User: The target is the phosphocarrier protein HPr from the Terrabacteria group: MLRVNIMINNETGLHARPAALFAQTAQQFKSKVTISHAGNHGDAKSVLNILGLGICKGTEILVEADGVDERDALKALQNLVESNFTNTQFLVNDPGRKE
The starting antibody Fv, numbered sequentially along each chain, is: VH: QVQLVQSGAEVKKPGSSVKVSCKASGGTFISNLMGWVRQAPGQGLEWVGSVHFNDGITNYARKFQGRVTITADKSSNIAYMELTSLRFEDTAVYYCARRVFIRPDDDSEPGRSGIFVWGQGTTVTVSS VL: QSALTQPPSASGSPGQSVTISCTGTYNDIGGNNDVSWYQQHAGKVPKLMIFEVSKRPSGVPDRFSGSKSGNTASLTVSGLQAEDEADYYCSSLDLSEIVLVFGGGTKLTVL

Here is the predicted structure of the unmutated complex.
Amino acid sequence: MLRVNIMINNETGLHARPAALFAQTAQQFKSKVTISHAGNHGDAKSVLNILGLGICKGTEILVEADGVDERDALKALQNLVESNFTNTQFLVNDPGRKE
Amino acid sequence: QVQLVQSGAEVKKPGSSVKVSCKASGGTFISNLMGWVRQAPGQGLEWVGSVHFNDGITNYARKFQGRVTITADKSSNIAYMELTSLRFEDTAVYYCARRVFIRPDDDSEPGRSGIFVWGQGTTVTVSS
Amino acid sequence: QSALTQPPSASGSPGQSVTISCTGTYNDIGGNNDVSWYQQHAGKVPKLMIFEVSKRPSGVPDRFSGSKSGNTASLTVSGLQAEDEADYYCSSLDLSEIVLVFGGGTKLTVL
């Protein structure tokens, strides 16, 4: 199991499309992926779990991955956040992608 | 054991507006998201929209954009749904609904992130 | 007008199994783990039976199971009992607009 702290700095936090992209990215990996904030946690592969955490701009979150691809999962999620939710290379059929 | 208690039934004329309240009480893990669902007589469930208590960010179904306003008061733990320019087809039972998260110190049961609580419903009748 | 397509009715005899389908798109079913199923008896509020495709809340019997394949989610009710007679709705999060969508409902009759 690996874990990383990620700072959420985009304007909308993990609401709406950023939450969907985060969950869809996590879904590409076999590892169990958990997101935590303020003593609450959820399945990072569930958009509704992420939305329920109420993650706003300026929030530091804890992301844990446990499985055969745990390192790749955390790296992908960190890259997604650092790119301001533009690096979607791991997603299949990204429905909301803009050019 | 979270409870959602909604305001009472309303009878409204076409073209008017209605504001339904939903108060959450009890329980220790409550999702930031409060949703609203309606059900017309003899019909299925229909999503209206949602609000986050932390920052008031809303998301509305396209059908209701421009007519619905959903708000939340974090200090009182009350959410509101206001629907304007009422039509006869807006006659429905309006439900609020909220998820309950299990605290992280519980064991890893599969249901710990997924309890979904419904209010008792508020009947809105649009009649001339 | 429902975003998710369900058969309007299904039936079975006591002790049989029935599967109710829920078909959508990649944006609501295929690419999404937040598929839920609700049971509603006449005059009652809906009750969550399945969430996150296949998970059961506490108190829901294991004869209720959920799955998905491609853009179709399925609710299977095995060992049918008289109290299973109700309306069943699937629901999911539409990833294009980040709103919940519902199926039109399926009336399950126990013969």
């Amino acid at each position: 199991m690996l874990r990383v702290n990620i700072m959420i700095n985009n304007e909308t936090g993990l609401h709406a499309r950023p939450a969907a992209l985060f969950a869809q990215t996590a879904q590409q990996f076999k590892s169990k992926v958990t997101i935590s904030h303020a003593g609450n946690h959820g399945d990072a592969k569930s958009v509704l779990n992420i939305l329920g955490l109420g993650i706003c701009k300026g929030t530091e979150i804890l992301v844990e991955a446990d499985g055969v691809d745990e390192r790749d999962a955390l790296k992908a999620l960190q890259n997604l956040v650092e790119s301001n939710f533009t690096n979607t290379q791991f997603l299949v059929n990204d429905p909301g992608r803009k050019e | 054991q979270v409870q959602l208690v909604q305001s009472g039934a309303e009878v409204k004329k076409p073209g008017s507006s209605v504001k339904v309240s939903c108060k959450a009480s009890g329980g220790t893990f409550i999702s930031n998201l409060m949703g609203w669902v309606r059900q017309a007589p003899g019909q299925g469930l229909e999503w209206v929209g949602s609000v986050h208590f932390n920052d008031g960010i809303t998301n509305y179904a396209r059908k209701f954009q421009g007519r619905v306003t959903i708000t939340a008061d974090k200090s009182s733990n009350i959410a509101y749904m206001e629907l304007t320019s009422l039509r006869f087809e807006d006659t429905a039972v309006y439900y609020c609904a909220r998820r309950v998260f299990i605290r992280p110190d519980d064991d890893s049961e599969p249901g710990r992130s997924g309890i979904f609580v419904w209010g008792q419903g508020t009947t809105v009748t649009v009649s001339s | 007008q429902s975003a998710l397509t369900q058969p309007p009715s299904a039936s079975g005899s006591p002790g049989q199994s029935v599967t109710i389908s829920c078909t959508g798109t990649y944006n609501d079913i295929g690419g999404n783990n937040d598929v839920s199923w609700y049971q509603q008896h006449a005059g009652k509020v809906p009750k969550l039976m399945i969430f996150e495709v296949s998970k059961r809340p506490s108190g829901v019997p294991d004869r209720f199971s959920g799955s998905k394949s491609g853009n179709t989610a399925s609710l299977t009710v095995s060992g049918l009992q008289a109290e299973d007679e109700a309306d069943y709705y699937c629901s999911s999060l539409d990833l294009s607009e980040i709103v919940l969508v519902f199926g039109g409902g399926t009336k399950l009759t126990v013969l």

Expert: All structures and outcomes here are computed predictions, untested by experiment.

User: Assume H:Arg99Tyr is introduced, with H: and L: marking the heavy and light chains and target residues left unprefixed. Is binding predicted to drop?

Expert: No, it's predicted to rise sharply, making this the template. In CDR-H3, arginine rests against Leu48. Tyrosine keeps that contact and adds packing and a hydrogen bond with Asn49, which loses its bond to L:Glu52. A neutral ring probably suits hydrophobic Leu48 better than a charge does.

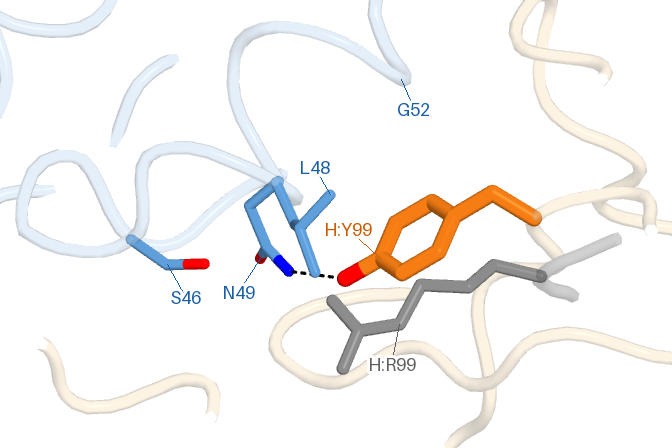
H:Arg99Tyr near Leu48 and Asn49, with the old side chain gray, the new orange and target residues blue. These views use one predicted model apiece and draw its polar contacts as dashes; the discussion ignores those that don't recur across predictions.

User: Claim: L:Gly31Val binds better than the template. Agree or disagree?

Expert: Disagree; it's predicted to be about equal, so the template stays. This CDR-L1 glycine only grazes Gln27, and valine merely adds glancing contacts with Gln24 and Pro95.

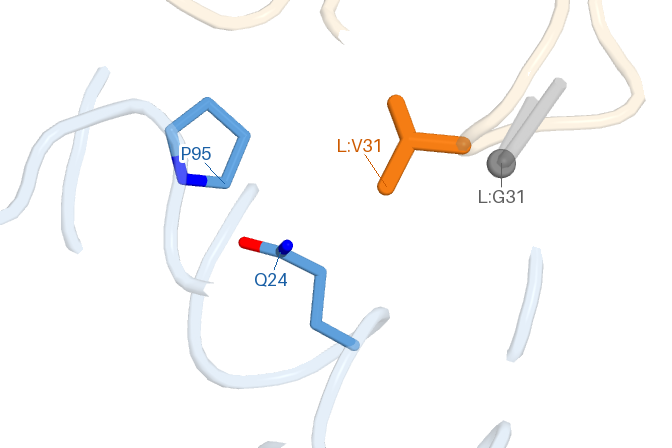
L:Gly31Val with Gln24 and Pro95.

User: Tell me whether L:Ile98Tyr leaves binding better or worse.

Expert: Neither; predicted binding is similar, so isoleucine stays. The ring extends this CDR-L3 contact from Ala16 to Arg17 without evident benefit.

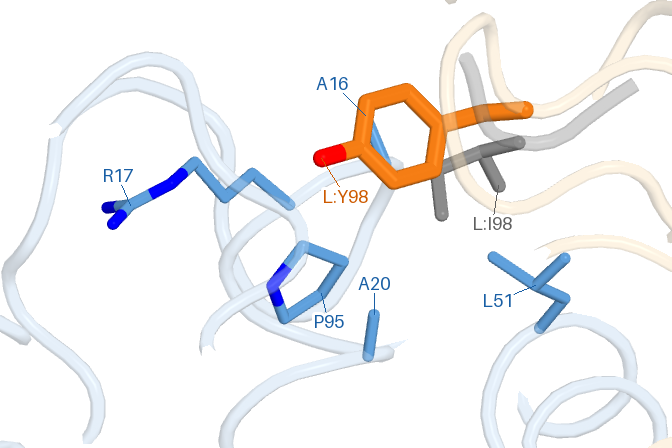
L:Ile98Tyr with Ala16 and Arg17.

User: Does H:His52Asn/H:Tyr99Pro/L:Leu95Ile cost us anything?

Expert: Yes, much predicted binding is lost. In CDR-H2, asparagine preserves histidine's contacts with His15 and the Leu51 backbone. Proline, however, abandons Leu48 and Asn49, isoleucine in CDR-L3 leaves Val47, and the antibody shifts. Losing the tyrosine is a plausible cause, though this trial doesn't isolate it.

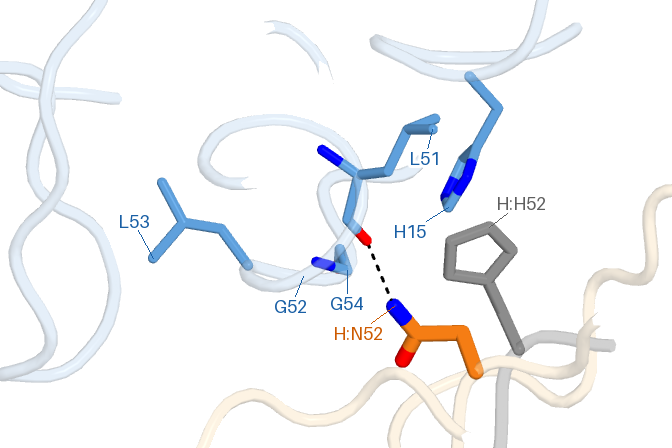
H:His52Asn with His15 and Leu51.

User: Assume H:Tyr99Phe/L:Ile98Phe is introduced. Is binding predicted to drop?

Expert: No, it's predicted to rise, and both mutations join the template. H:Phe99 lies against Leu48 and Asn49 without tyrosine's hydrogen bond, suggesting that bond is dispensable. L:Phe98 reaches beyond Ala16 to Ala20 and Val47. Covering this nonpolar patch may outweigh the contacts CDR-H2 loses at His15 and Cys56, but neither mutation can take sole credit.

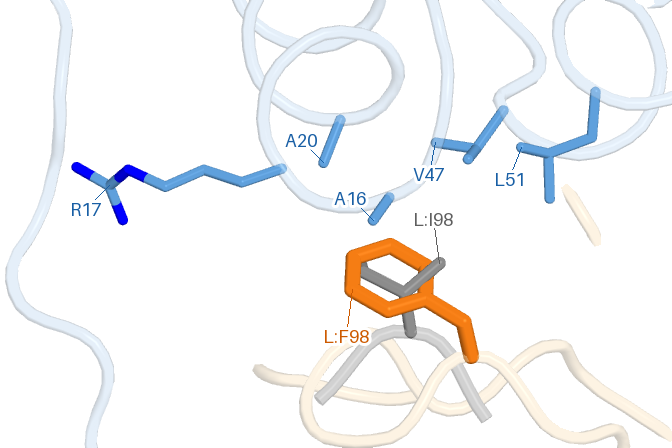
L:Ile98Phe with Ala16, Ala20 and Val47.

User: Claim: H:Phe99Tyr/L:Asp34Thr improves on the template. Agree or disagree?

Expert: Disagree; it's predicted to bind worse. Tyrosine regains its Asn49 bond. In CDR-L1, though, aspartate hydrogen-bonds to Ser46 and the backbone of Val47 and Leu48, whereas threonine just touches Leu48. A carboxylate suits the exposed backbone amides at a helix's start, so its removal probably contributes.

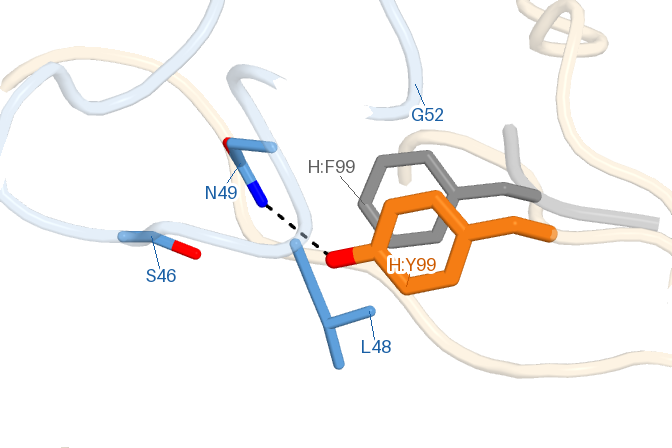
H:Phe99Tyr with Leu48 and Asn49.

User: Is binding better or worse with H:Gly111Lys/L:Leu93His/L:Phe98Thr?

Expert: Far worse, as modelled. Lysine in CDR-H3, like glycine, finds no lasting partner. Histidine in CDR-L3 keeps leucine's Val47 contact but is more polar, while threonine holds Ala16 and trades Ala20 and Val47 for Arg17. Together they likely cover the nonpolar patch less well.

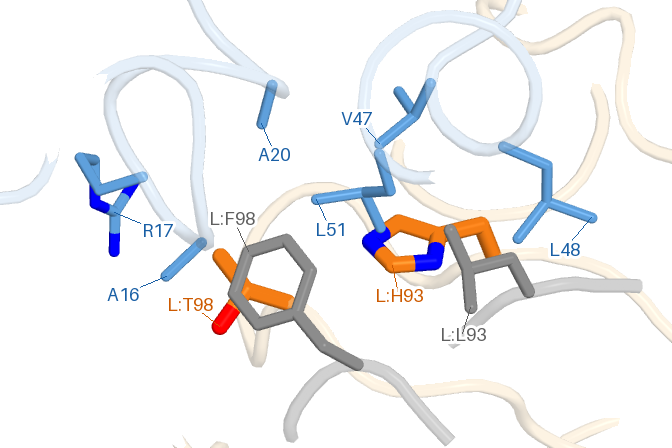
L:Phe98Thr and L:Leu93His with Ala16, Ala20 and Val47.

User: Does H:Glu109Asp/H:Pro110Tyr/H:Arg112Gln cost any binding?

Expert: No, it gains predicted binding and becomes the template. These mutations lie in CDR-H3. Glutamine keeps arginine's contacts with Thr34 and His41 and its backbone bond to Asp43, and adds Gly42. The other two positions, previously without stable contacts, only brush Lys32. A closer fit along the target's strand may help, though the individual contributions are unresolved.

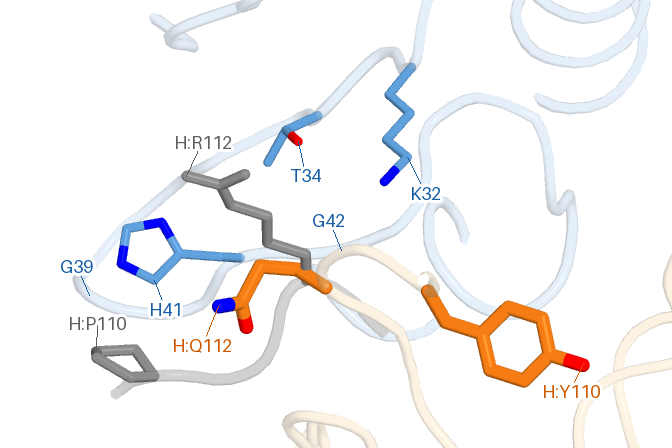
H:Arg112Gln and H:Pro110Tyr with Lys32, Thr34, His41 and Gly42.

User: Assume H:Asp109Gly/L:Asp34Arg/L:Leu95Val is introduced. Is binding predicted to drop?

Expert: Yes, it's predicted to drop steeply. Arginine forms a salt bridge with Asp43 but gives up aspartate's hydrogen bonds to Ser46, Val47 and Leu48, probably a poor exchange. Valine keeps leucine's contact with Val47 but not Ala20, and position H:109 still just skims Lys32.

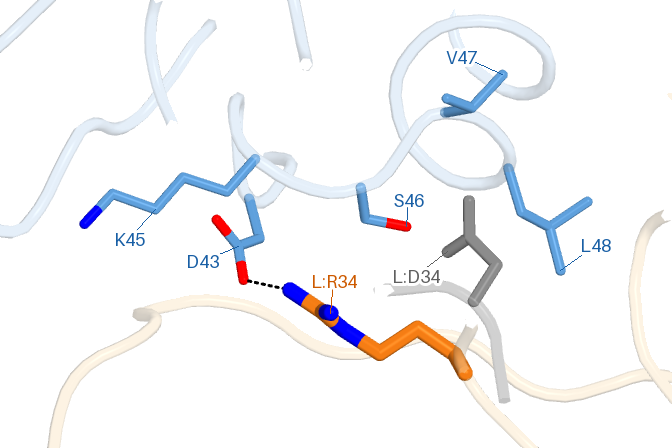
L:Asp34Arg with Asp43, Ser46, Val47 and Leu48.

User: Claim: H:Leu33Ser/L:Leu95His is a better binder. Agree or disagree?

Expert: Disagree; predicted binding is far worse. In the template, H:Leu33 of CDR-H1 grazes Leu48 and Gly52, and L:Leu95 meets Ala20 and Val47. The variant can't be placed reliably on HPr, so contacts can't explain the loss.

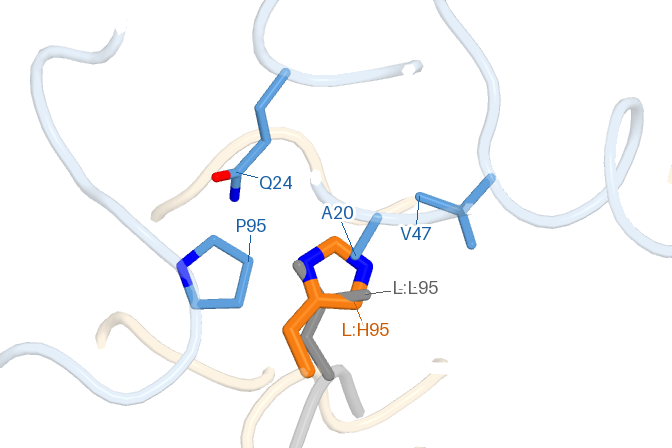
L:Leu95His with Ala20, Gln24 and Val47.

User: Tell me whether L:Asn27Lys/L:Leu95Glu/L:Leu100Ile binds better or worse.

Expert: Neither; computed binding is about equal, and the template stands. Lysine drops a faint CDR-L1 contact with Asn93. Glutamate swaps packing against Ala20 and Val47 for a hydrogen bond to Gln24, while isoleucine in CDR-L3 sits more firmly on Leu48. Gains and losses may cancel.

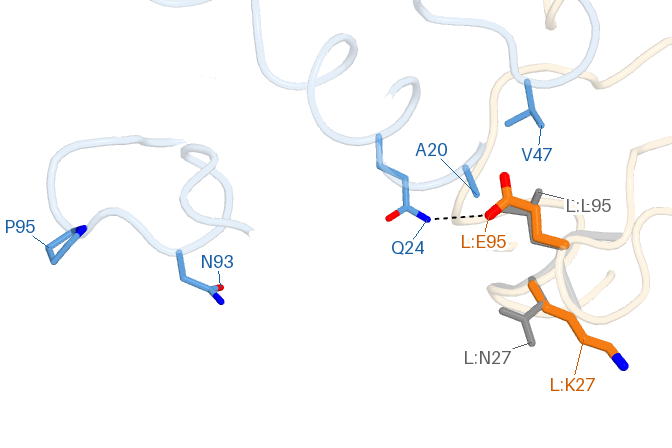
L:Leu95Glu and L:Asn27Lys with Gln24, Val47 and Asn93.

User: Does H:Gly111Tyr/L:Leu95Ala cost us anything?

Expert: Yes, predicted binding falls. Where glycine hardly reaches Lys32, tyrosine lies along His41, Gly42 and Asp43, but alanine nearly lets go of Ala20 and Val47. The antibody also shifts and H:Phe99 leaves Asn49, so the new packing may come at the expense of the existing fit.

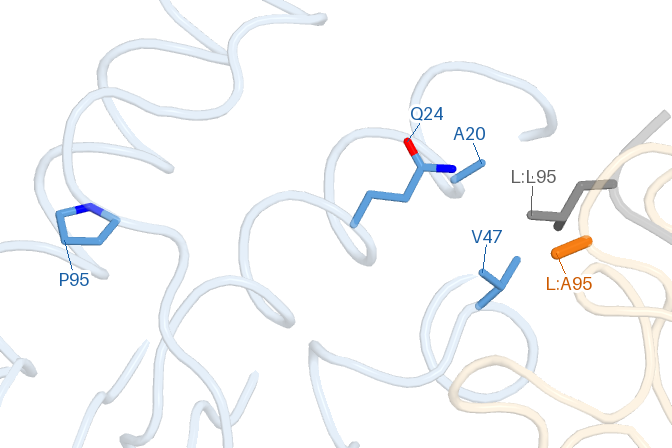
L:Leu95Ala with Ala20 and Val47.

User: Assume H:Phe29Tyr is introduced. Is binding predicted to drop?

Expert: No, it's predicted to stay level, and the template is unchanged. Either ring in CDR-H1 only skirts Gly39 and Asn40, and the hydroxyl finds no target partner.

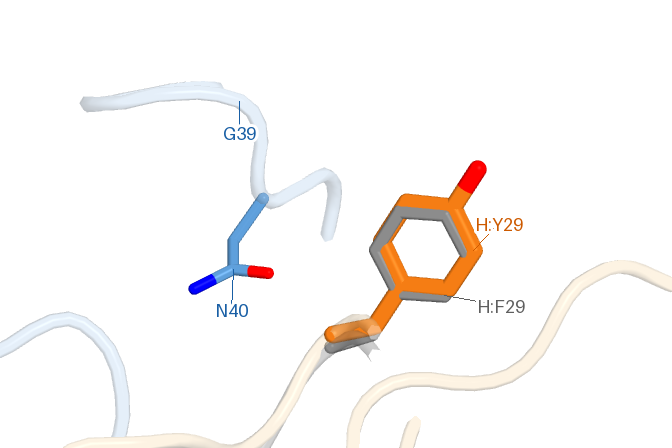
H:Phe29Tyr with Gly39 and Asn40.

User: Claim: H:Asp55Gln/H:Phe101His/L:Phe98Gly beats the template. Agree or disagree?

Expert: Disagree; it's expected to bind far worse. Glutamine in CDR-H2 firms up a faint Cys56 contact and bonds to His15. Histidine in CDR-H3 keeps most of phenylalanine's contacts, losing Gly42 but bonding to the Gly52 backbone. Glycine, however, gives up Ala16, Ala20 and Val47, a loss the new hydrogen bonds may be unable to repay.

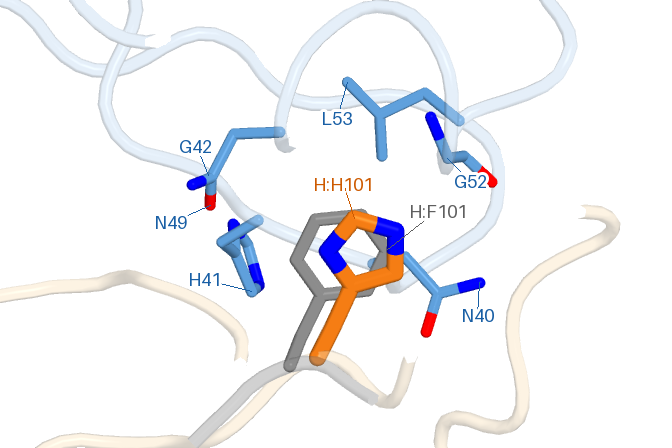
H:Phe101His with Asn40, Gly42, Asn49, Gly52 and Leu53.

User: Is binding better or worse with H:Gln112Arg/L:Asp34Phe/L:Phe98Leu?

Expert: Much worse in the prediction, with the antibody repositioned. Phenylalanine still touches Ser46 and Leu48 but cannot make aspartate's hydrogen bonds, and leucine falls short of Val47. Arginine loses the Asp43 backbone bond, which it makes in an earlier template, so the light-chain mutations are the likelier cause.

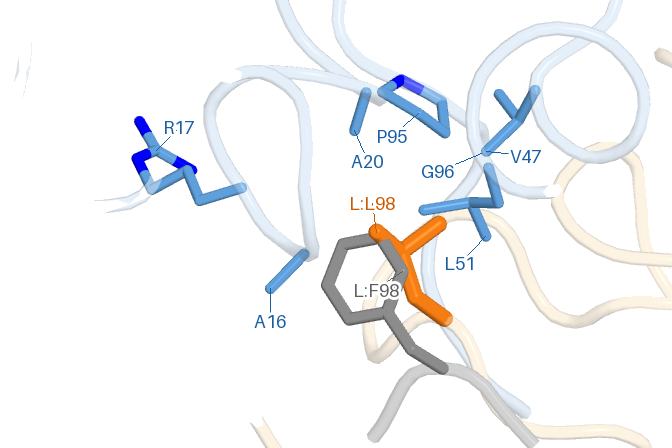
L:Phe98Leu with Ala16, Ala20 and Val47.

User: Does H:Ser113Glu cost any binding?

Expert: Yes, modelled binding weakens. This CDR-H3 serine lightly touches His41, Asp43 and Asn49. Glutamate no longer meets Asp43, and neighboring H:Gln112 loses Gly42. Repulsion from Asp43 is possible, but such faint contacts don't settle it.

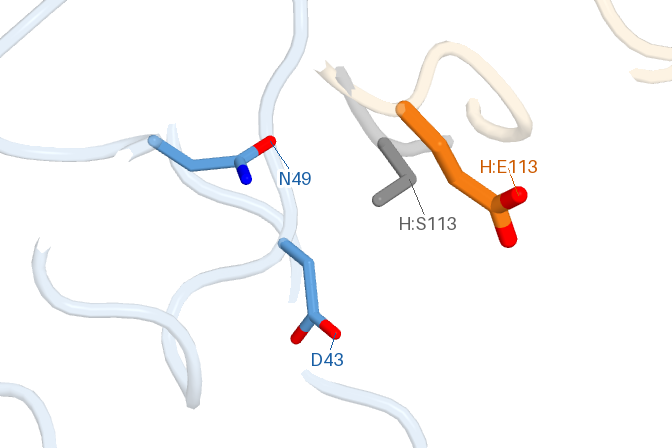
H:Ser113Glu with Asp43 and Asn49.

User: Assume H:Ser31Asn/H:Asn32Leu/L:Phe98Val is introduced. Is binding predicted to drop?

Expert: Yes, a large drop is predicted. Both CDR-H1 positions leave Gly52, losing serine's packing and asparagine's backbone hydrogen bond. Valine retains only Ala16, and the antibody moves. Loosening two separate footholds together probably accounts for it.

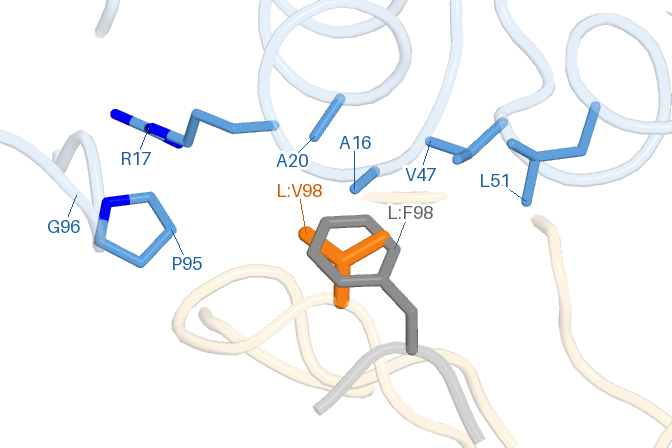
L:Phe98Val with Ala16, Ala20 and Val47.

User: Which design is best overall, and what does HPr want from a binder?

Expert: The best carries H:Arg99Phe/H:Glu109Asp/H:Pro110Tyr/H:Arg112Gln/L:Ile98Phe and is predicted to bind far better than the start: VH: QVQLVQSGAEVKKPGSSVKVSCKASGGTFISNLMGWVRQAPGQGLEWVGSVHFNDGITNYARKFQGRVTITADKSSNIAYMELTSLRFEDTAVYYCARFVFIRPDDDSDYGQSGIFVWGQGTTVTVSS VL: QSALTQPPSASGSPGQSVTISCTGTYNDIGGNNDVSWYQQHAGKVPKLMIFEVSKRPSGVPDRFSGSKSGNTASLTVSGLQAEDEADYYCSSLDLSEFVLVFGGGTKLTVL

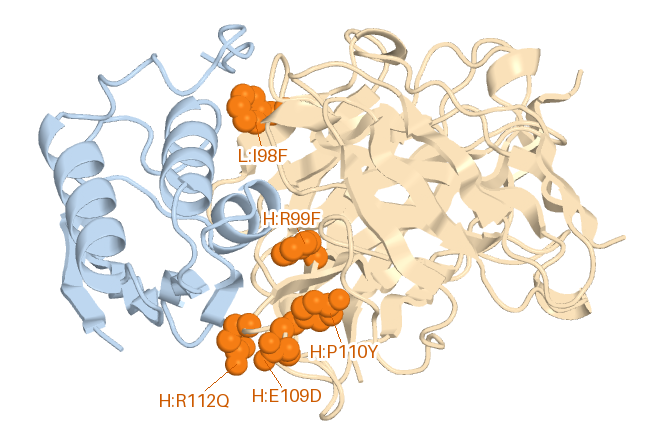
The final complex, with HPr pale blue, the antibody pale orange and mutated side chains as orange spheres.

The predictions favor an uncharged aromatic ring at H:99 against Leu48 and Asn49, the only gain traced to a single mutation. They also favor nonpolar cover over Ala16, Ala20 and Val47 from L:Phe98, L:Leu93 and L:Leu95, although glutamate at L:95 is tolerated in one combination. H:Phe101 adds broad packing around Gly52 and Leu53.

The favored polar anchors mostly grip the target's backbone: the L:Asp34 carboxylate at Val47 and Leu48, and the main chains of H:Asn32 at Gly52 and H:Gln112 at Asp43.

The predictions argue against glutamate at H:113 and, on evidence from combined mutations only, against replacing L:Asp34, shrinking L:Phe98 or putting proline at H:99. They favor preserving this core over trading it for new hydrogen bonds or salt bridges elsewhere.